Scientist: The starting design is a nanobody against a DUF91 domain-containing protein from a Candidatus Woesearchaeota archaeon.

Target: MYVEELSSIIEDEYDFVLRNIPIYSKRNRLVGEIDLMGIKDDKIDVYEVKCSHRIVKAQKQLKKIKKYYKDKVRNTFFFCGESGALLSV

Nanobody: QVQLVESGGGLVQPGGSLRLSCVDSRSILSVGDNNWYRQAPGKERELVAALLLDGSTNYADSVKGRFTISRDNAKNTVYLQMRDLKPEDTAVYYCNLEFGGSRENTPWGQGTQVTVSS

Folding the sequences together gives this model.
Amino acid sequence: MYVEELSSIIEDEYDFVLRNIPIYSKRNRLVGEIDLMGIKDDKIDVYEVKCSHRIVKAQKQLKKIKKYYKDKVRNTFFFCGESGALLSV
Amino acid sequence: QVQLVESGGGLVQPGGSLRLSCVDSRSILSVGDNNWYRQAPGKERELVAALLLDGSTNYADSVKGRFTISRDNAKNTVYLQMRDLKPEDTAVYYCNLEFGGSRENTPWGQGTQVTVSS
């Protein structure tokens, strides 16, 4: 719902937008999930989507994502579906 | 949508070499796993080579030591260097880009035909 809405808002800025991407360890164990990923110029922007302002949970998830993608992560954002706020984090 | 284009196929004699290219005009190849598959008539499509996000490579047992996958980011191109080609390597070769554990892949292209005839 909020993820699909955000996707339609941002899709023109990227060459490719992916939703709900699981992140697995080298032992095929689920360690996290990306709500939205925008791909452009060999980099990714990562968007965490929450119903409310739960930025601490978002930051913890983003650490796992950055560990997986490392230097490919350009920007990380938090989107609050209730307020419509989009914050760079 | 992302569209990858395969090229470089052809007719070669056994023992010959070819280099296949997988080109993307949008700089996205380095954010996922780069794969080469092949499909011979009447067979399932099979993974031949992979260049993973962390830079490691995997090869099918049937091509180890003969095929090398690589990427040139400046040219937005992934290569499959094939050496010591054998008749059983005859197939249509396809490339794709796989995004981590998402199971999403770029759509299959037309592929490029490799024919090894004695």

Numbering is sequential along each chain. How does it sit?

Colleague: The binder's CDR1 runs along the target's D41–D42 loop, hydrogen bonding to D42, while its I28 and V31 lean on the target's I39. In CDR3, F99 covers the target's strand residues F16, L18 and I39. In CDR2, L53 meets the target's helical Y68 and Y69. All structures and binding effects here are computed, not measured, and may be mistaken.

Scientist: What about S30Q+S102G? The binder's S30 hydrogen bonds to the target's D42 and K72, and S102 rests on the target's I21.

Colleague: The modelled interaction gets stronger, so this mutant becomes the parent sequence. Q30 still bonds to K72 and, through its backbone, to D42. G102 has no stable contact, but the binder's R103 and E104 now reach the target's P22 and I21. Glycine may let CDR3 resettle, though either edit could be responsible.

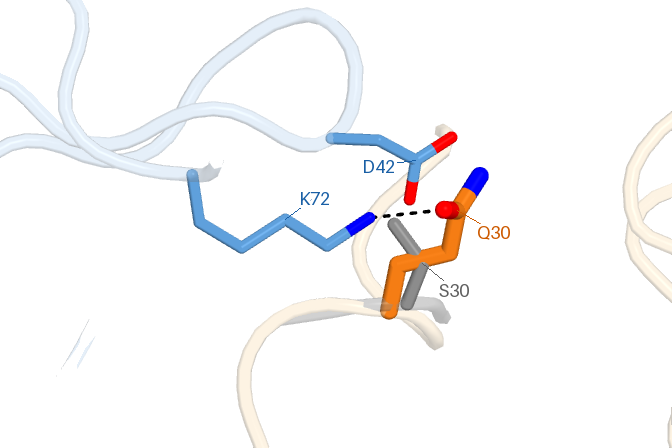
S30Q beside the target's D42 and K72, with the old side chain gray, the new one orange and target residues blue. Dashes in these pictures mark polar contacts in a single prediction; the text counts only contacts that most of the models share.

Scientist: And S27A+F99L? In CDR1, S27 touches the target's D41 and pairs backbones with D42, while F99 covers the hydrophobic strand patch.

Colleague: That is predicted to weaken binding. No reliable pose emerges, so the new contacts are unknown. Leucine may cover the patch less fully than an aromatic ring, or the serine hydroxyl may matter.

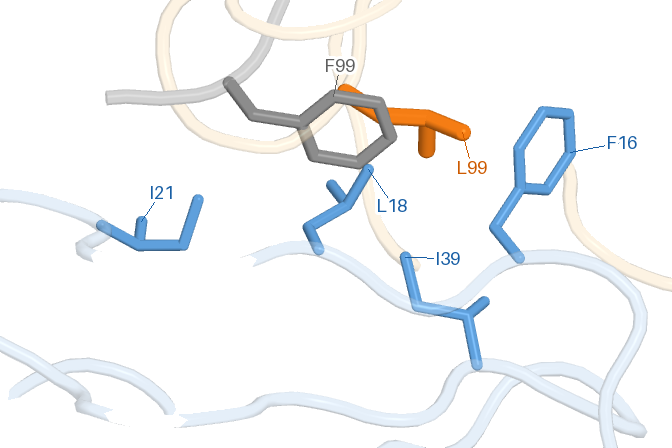
F99L with the target's F16, L18, I21 and I39.

Scientist: Take I28R+L53M. The binder's I28 lies against the target's I39, its backbone bonding to D42, and L53 lies against the two tyrosines.

Colleague: The pair is predicted to be strongly deleterious, and its placement is uncertain. Arginine plausibly brings charge into a nonpolar contact, but methionine could also fit less well than leucine.

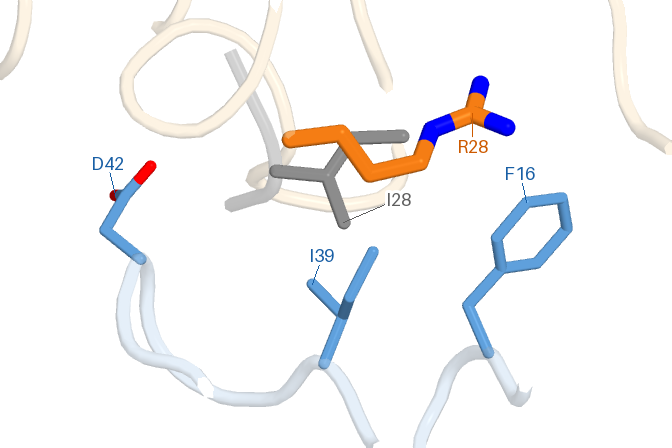
I28R near the target's F16, I39 and D42.

Scientist: What does R26K do alone? In the parent sequence, the binder's R26 touches the target's D15 and forms a salt bridge with it.

Colleague: It is predicted to be beneficial and is carried forward. Lysine stays against D15 and retains the positive charge, yet shows no salt bridge. The contacts don't explain the gain.

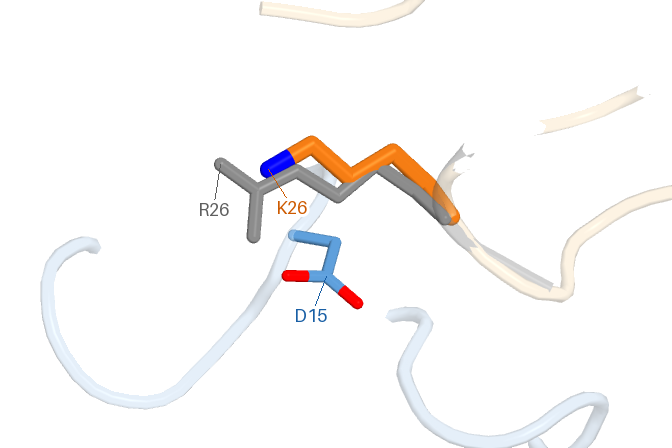
R26K next to the target's D15.

Scientist: How about S27Y+L53N, replacing the serine at the target's D41–D42 loop and the leucine on its Y68 and Y69?

Colleague: The modelled interaction gets much weaker, with no dependable pose. Tyrosine might crowd the backbone pairing, and polar asparagine is probably a poor partner for aromatic faces.

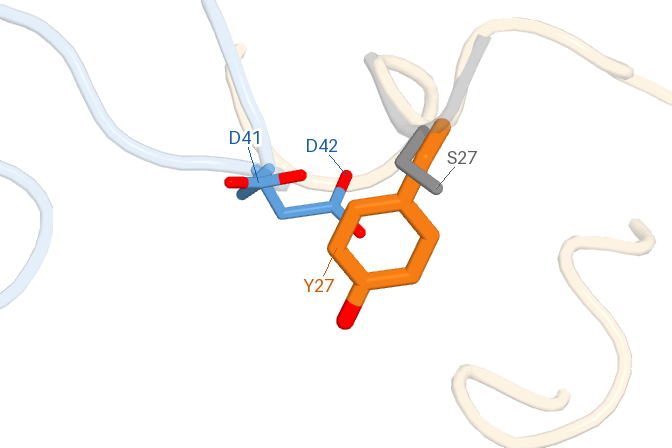
S27Y by the target's D41 and D42, with the mutant overlaid on the earlier design's pose.

Scientist: Consider K26N+G100W. The binder's K26 contacts the target's D15, and G100 in CDR3 only grazes the target's I21, P22 and Y24.

Colleague: Binding is predicted to weaken sharply, and no convincing arrangement appears. Tryptophan may be too big for the space along that strand, while asparagine gives up a positive charge near D15.

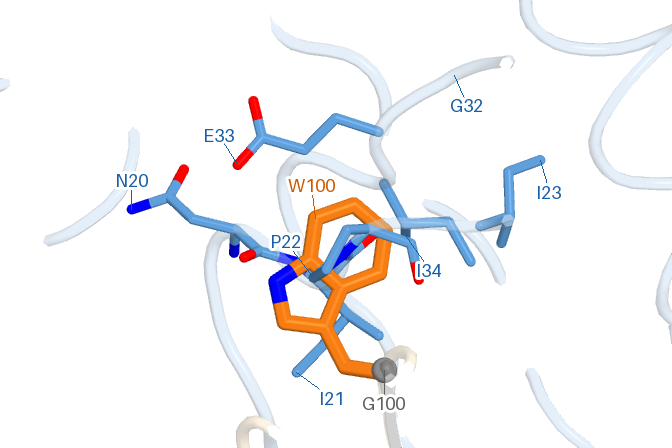
G100W among the target's N20 to I23 and G32 to I34, with the mutant superimposed on the earlier design's pose.

Scientist: And L53P+R103G? L53 sits on the tyrosines, while the binder's R103 touches the target's N20 and P22 and bonds to N20's backbone.

Colleague: This mutant is predicted to be highly deleterious and cannot be placed with confidence. Proline could distort CDR2, and glycine removes the side chain that reached N20. Their shares can't be separated.

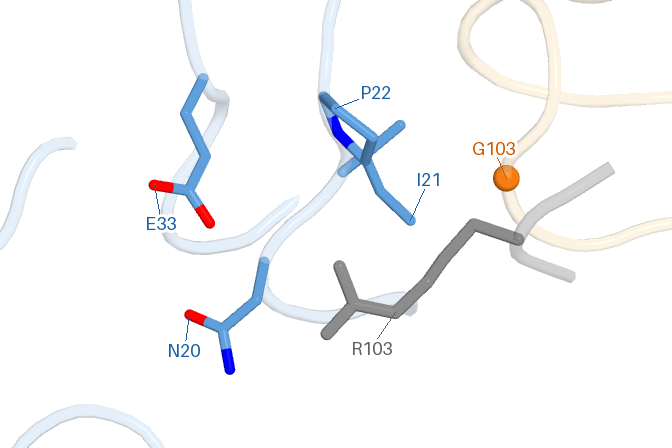
R103G with the target's N20, I21, P22 and E33.

Scientist: What happens with S27G+L53I, again at the binder's contacts with the acidic loop and the tyrosine pair?

Colleague: The modelled interaction gets far weaker, leaving the pose unresolved. Glycine may loosen CDR1 where it pairs with D42. Isoleucine is as hydrophobic as leucine but branches nearer the backbone, so shape could matter too.

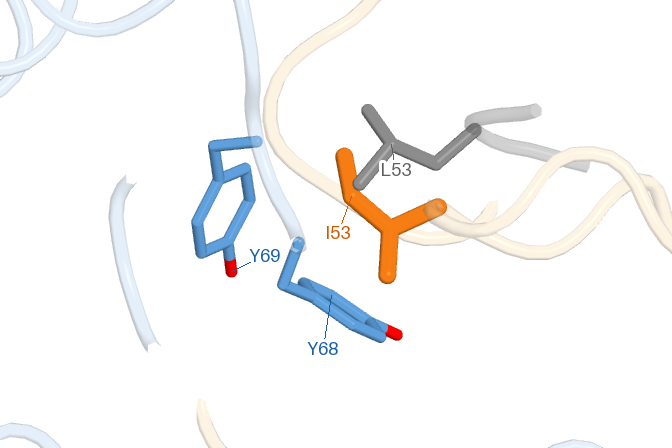
L53I against the target's Y68 and Y69.

Scientist: Then G100A+T106G, both in CDR3? G100 brushes the target's I21, P22 and Y24, and T106 has no lasting target contact.

Colleague: These edits are predicted to strengthen binding, and both join the parent sequence. A100 nestles against the target's I21 and I23, pairs backbones with Y24, and hydrogen bonds through its backbone to Y69. G106 skims the target's F16. The binder's G101 and S56 gain bonds to the target's Y68 and K26, respectively, while R103 loses its N20 bond and P22 contact. A methyl group may fill a small hollow and steady the loop, although G106 could help it settle.

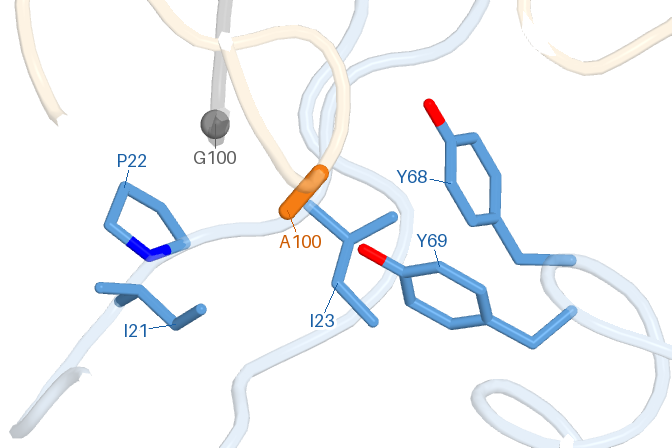
G100A with the target's I21, P22, I23, Y68 and Y69.

Scientist: What of A100G+G106S? That takes the methyl away from the target's I21 and I23 and changes the glycine skimming F16.

Colleague: The modelled interaction gets weaker. G100 only brushes the target's L18, I21 and P22, without the Y24 and Y69 bonds, and S106 has no consistent contact. The binder's R103 regains N20 and P22, but its V2 and K26 leave the target's D15. This fits a role for alanine without isolating it.

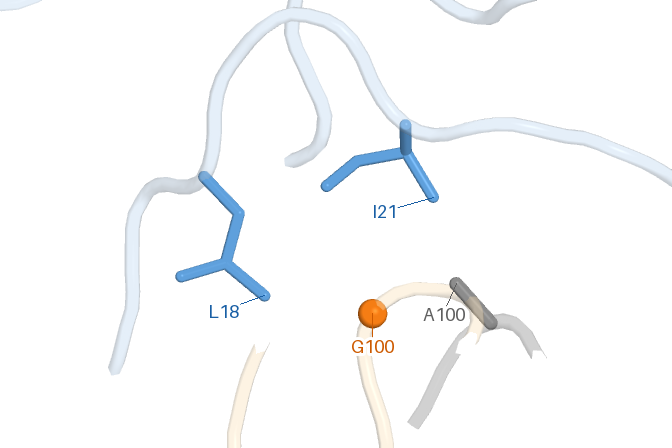
A100G near the target's L18 and I21, with the old binder overlaid on the new pose.

Scientist: How does G101V+G102P fare? The binder's G101 bonds through its backbone to the target's Y68, and G102 lightly touches Y24.

Colleague: It is predicted to weaken binding greatly, and yields no trustworthy pose. Valine and proline both restrict the backbone, so CDR3 may be unable to turn as before.

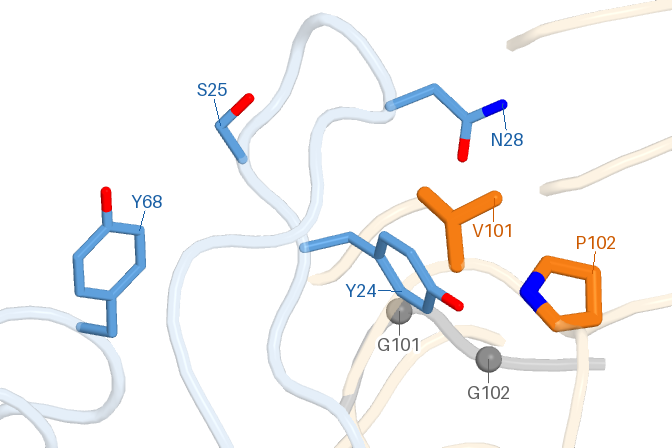
G101V+G102P with the target's Y24, S25, N28 and Y68.

Scientist: And L53F+G101I? L53 meets the target's Y68 and Y69, and G101 also bonds to Y68.

Colleague: The combination is predicted to be very deleterious, with no clear placement. Phenylalanine can stack with tyrosine in principle, but both edits add bulk around the same helix and may crowd it.

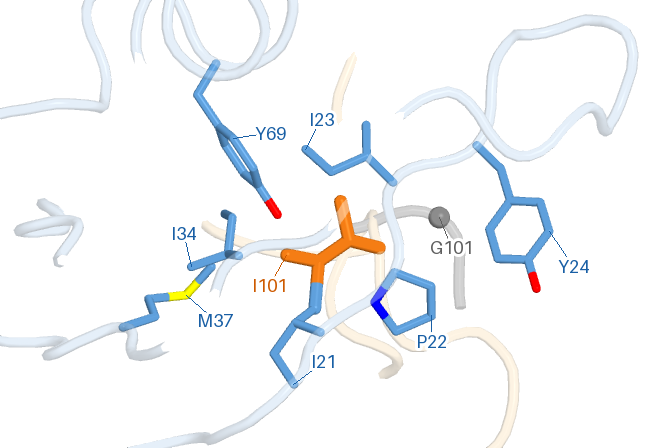
G101I among the target's I21 to Y24, I34, M37 and Y69.

Scientist: Suppose two residues revert, in K26R+A100G. The binder's K26 touches the target's D15, and A100 engages I21, I23, Y24 and Y69.

Colleague: Binding is predicted to weaken. R26 still touches D15, but G100 keeps only the Y69 bond, and the binder's residues 28 to 30 lose their backbone bonds to the target's D42. Arginine has already compared unfavorably with lysine here, so the loss can't be pinned on glycine alone.

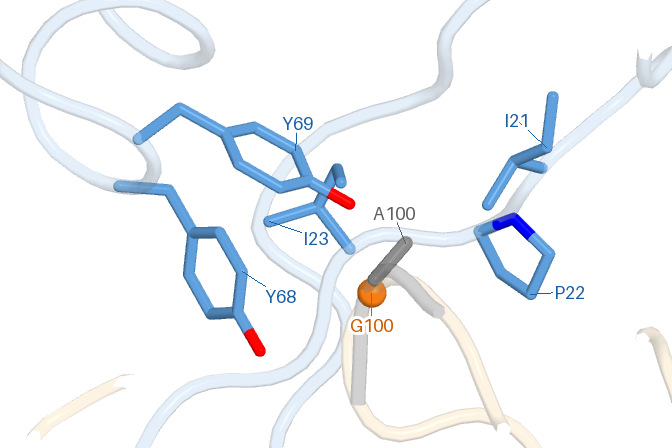
A100G beside the target's I21, P22, I23, Y68 and Y69.

Scientist: What about I28A+F99L? I28 contacts the target's I39 and D42, and F99 now spans F16, L18, M37 and I39.

Colleague: The modelled interaction gets much weaker, and the binder has no well-defined position. Both edits shrink side chains that meet at the target's I39, probably leaving that hydrophobic surface poorly covered.

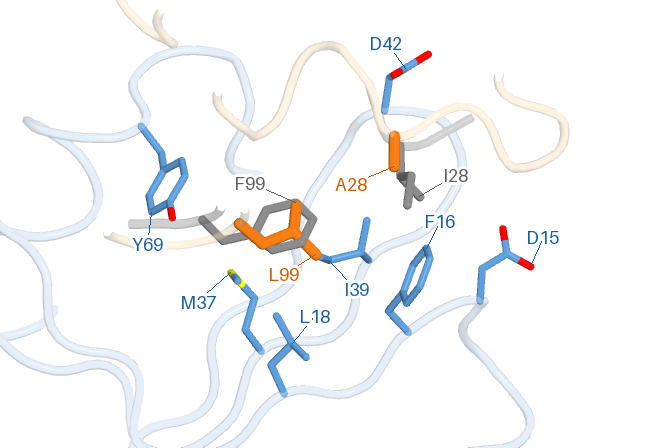
I28A+F99L with the target's D15, F16, L18, M37, I39, D42 and Y69.

Scientist: Take S56G+G101N. In CDR2, S56 hydrogen bonds to the target's K26, while G101's backbone bonds to Y68.

Colleague: This mutant is predicted to be severely deleterious, again without a credible pose. Glycine removes the hydroxyl at 56. With valine, isoleucine and asparagine all accompanying losses, position 101 may have little room for a side chain, though each came with another edit.

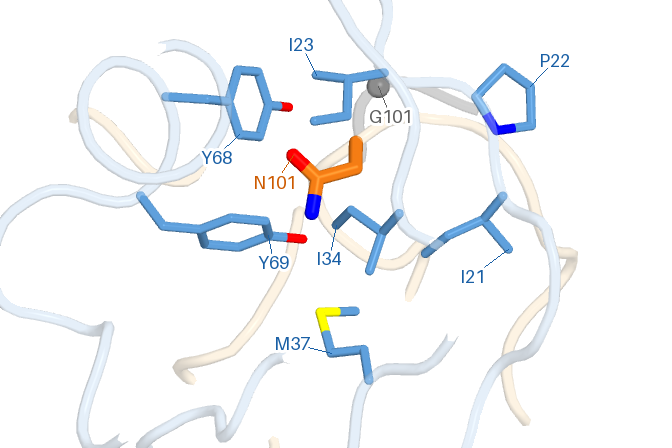
G101N near the target's I21 to I23, I34, M37, Y68 and Y69, with the mutant placed on the earlier design's pose.

Scientist: And Q30T+G102Y? Q30 bonds to the target's D42 and K72, and G102 just brushes Y24.

Colleague: It is predicted to weaken binding by a large margin. T30 still bonds to D42 and K72, and Y102 rests on the target's P22. However, the backbone bonds from binder residues 28 to 30 to D42 disappear, as does S56's bond to the target's K26. Threonine's branching or tyrosine's bulk may shift the binder, costing more than the new contact returns.

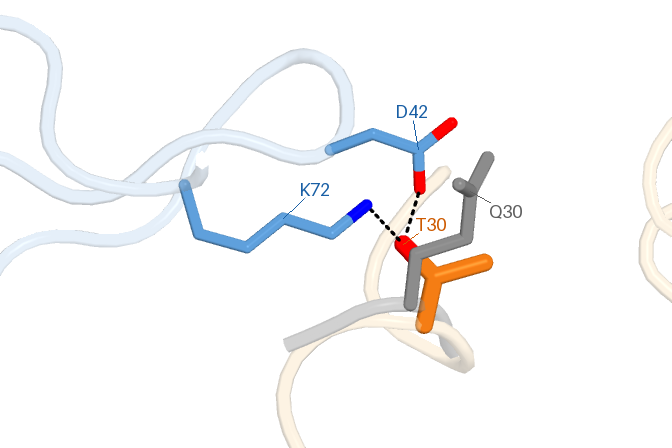
Q30T with the target's D42 and K72.

Scientist: Which design comes out best overall?

Colleague: The one carrying R26K+S30Q+G100A+S102G+T106G. It is predicted to bind far more strongly than the start, although confidence in its interface is only moderate.

Sequence: QVQLVESGGGLVQPGGSLRLSCVDSKSILQVGDNNWYRQAPGKERELVAALLLDGSTNYADSVKGRFTISRDNAKNTVYLQMRDLKPEDTAVYYCNLEFAGGRENGPWGQGTQVTVSS

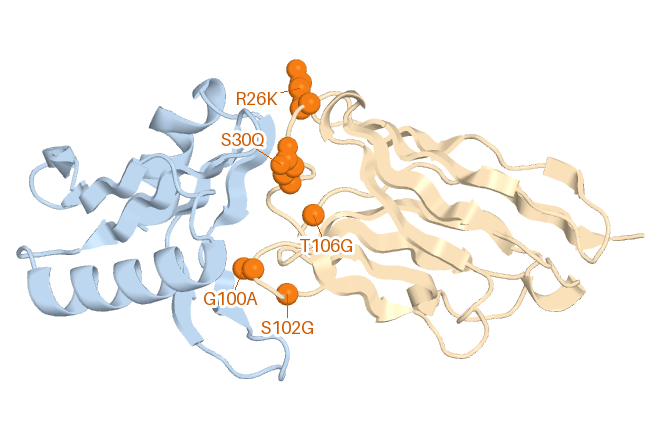
The whole final complex, with the target pale blue, the binder pale orange and side chains that differ from the start as orange spheres.

Scientist: So what does this target want from a binder?

Colleague: The predictions favor hydrophobic cover for the target's F16, L18, M37 and I39, centered on an aromatic F99 and supported by I28 and V31. They favor a CDR1 backbone that bonds to the target's D42, with serine at 27 and glutamine at 30, which also reaches the target's K72. At binder position 26, beside the target's D15, lysine is preferred to arginine.

In CDR2, they favor leucine at 53 on the target's Y68 and Y69, while the binder's D54 forms a salt bridge with the target's K26 and S56 hydrogen bonds to it. In CDR3, they favor small residues: alanine at 100 against the target's I21 and I23, and glycines at 101, 102 and 106, with the backbone reaching Y24, Y68 and Y69.

They disfavor bulky or rigid residues at 100 to 102, shrinking I28 or F99, charge at 28, and the replacements tried for S27 and L53. Only R26K stands alone, so the other preferences are inferred from paired edits.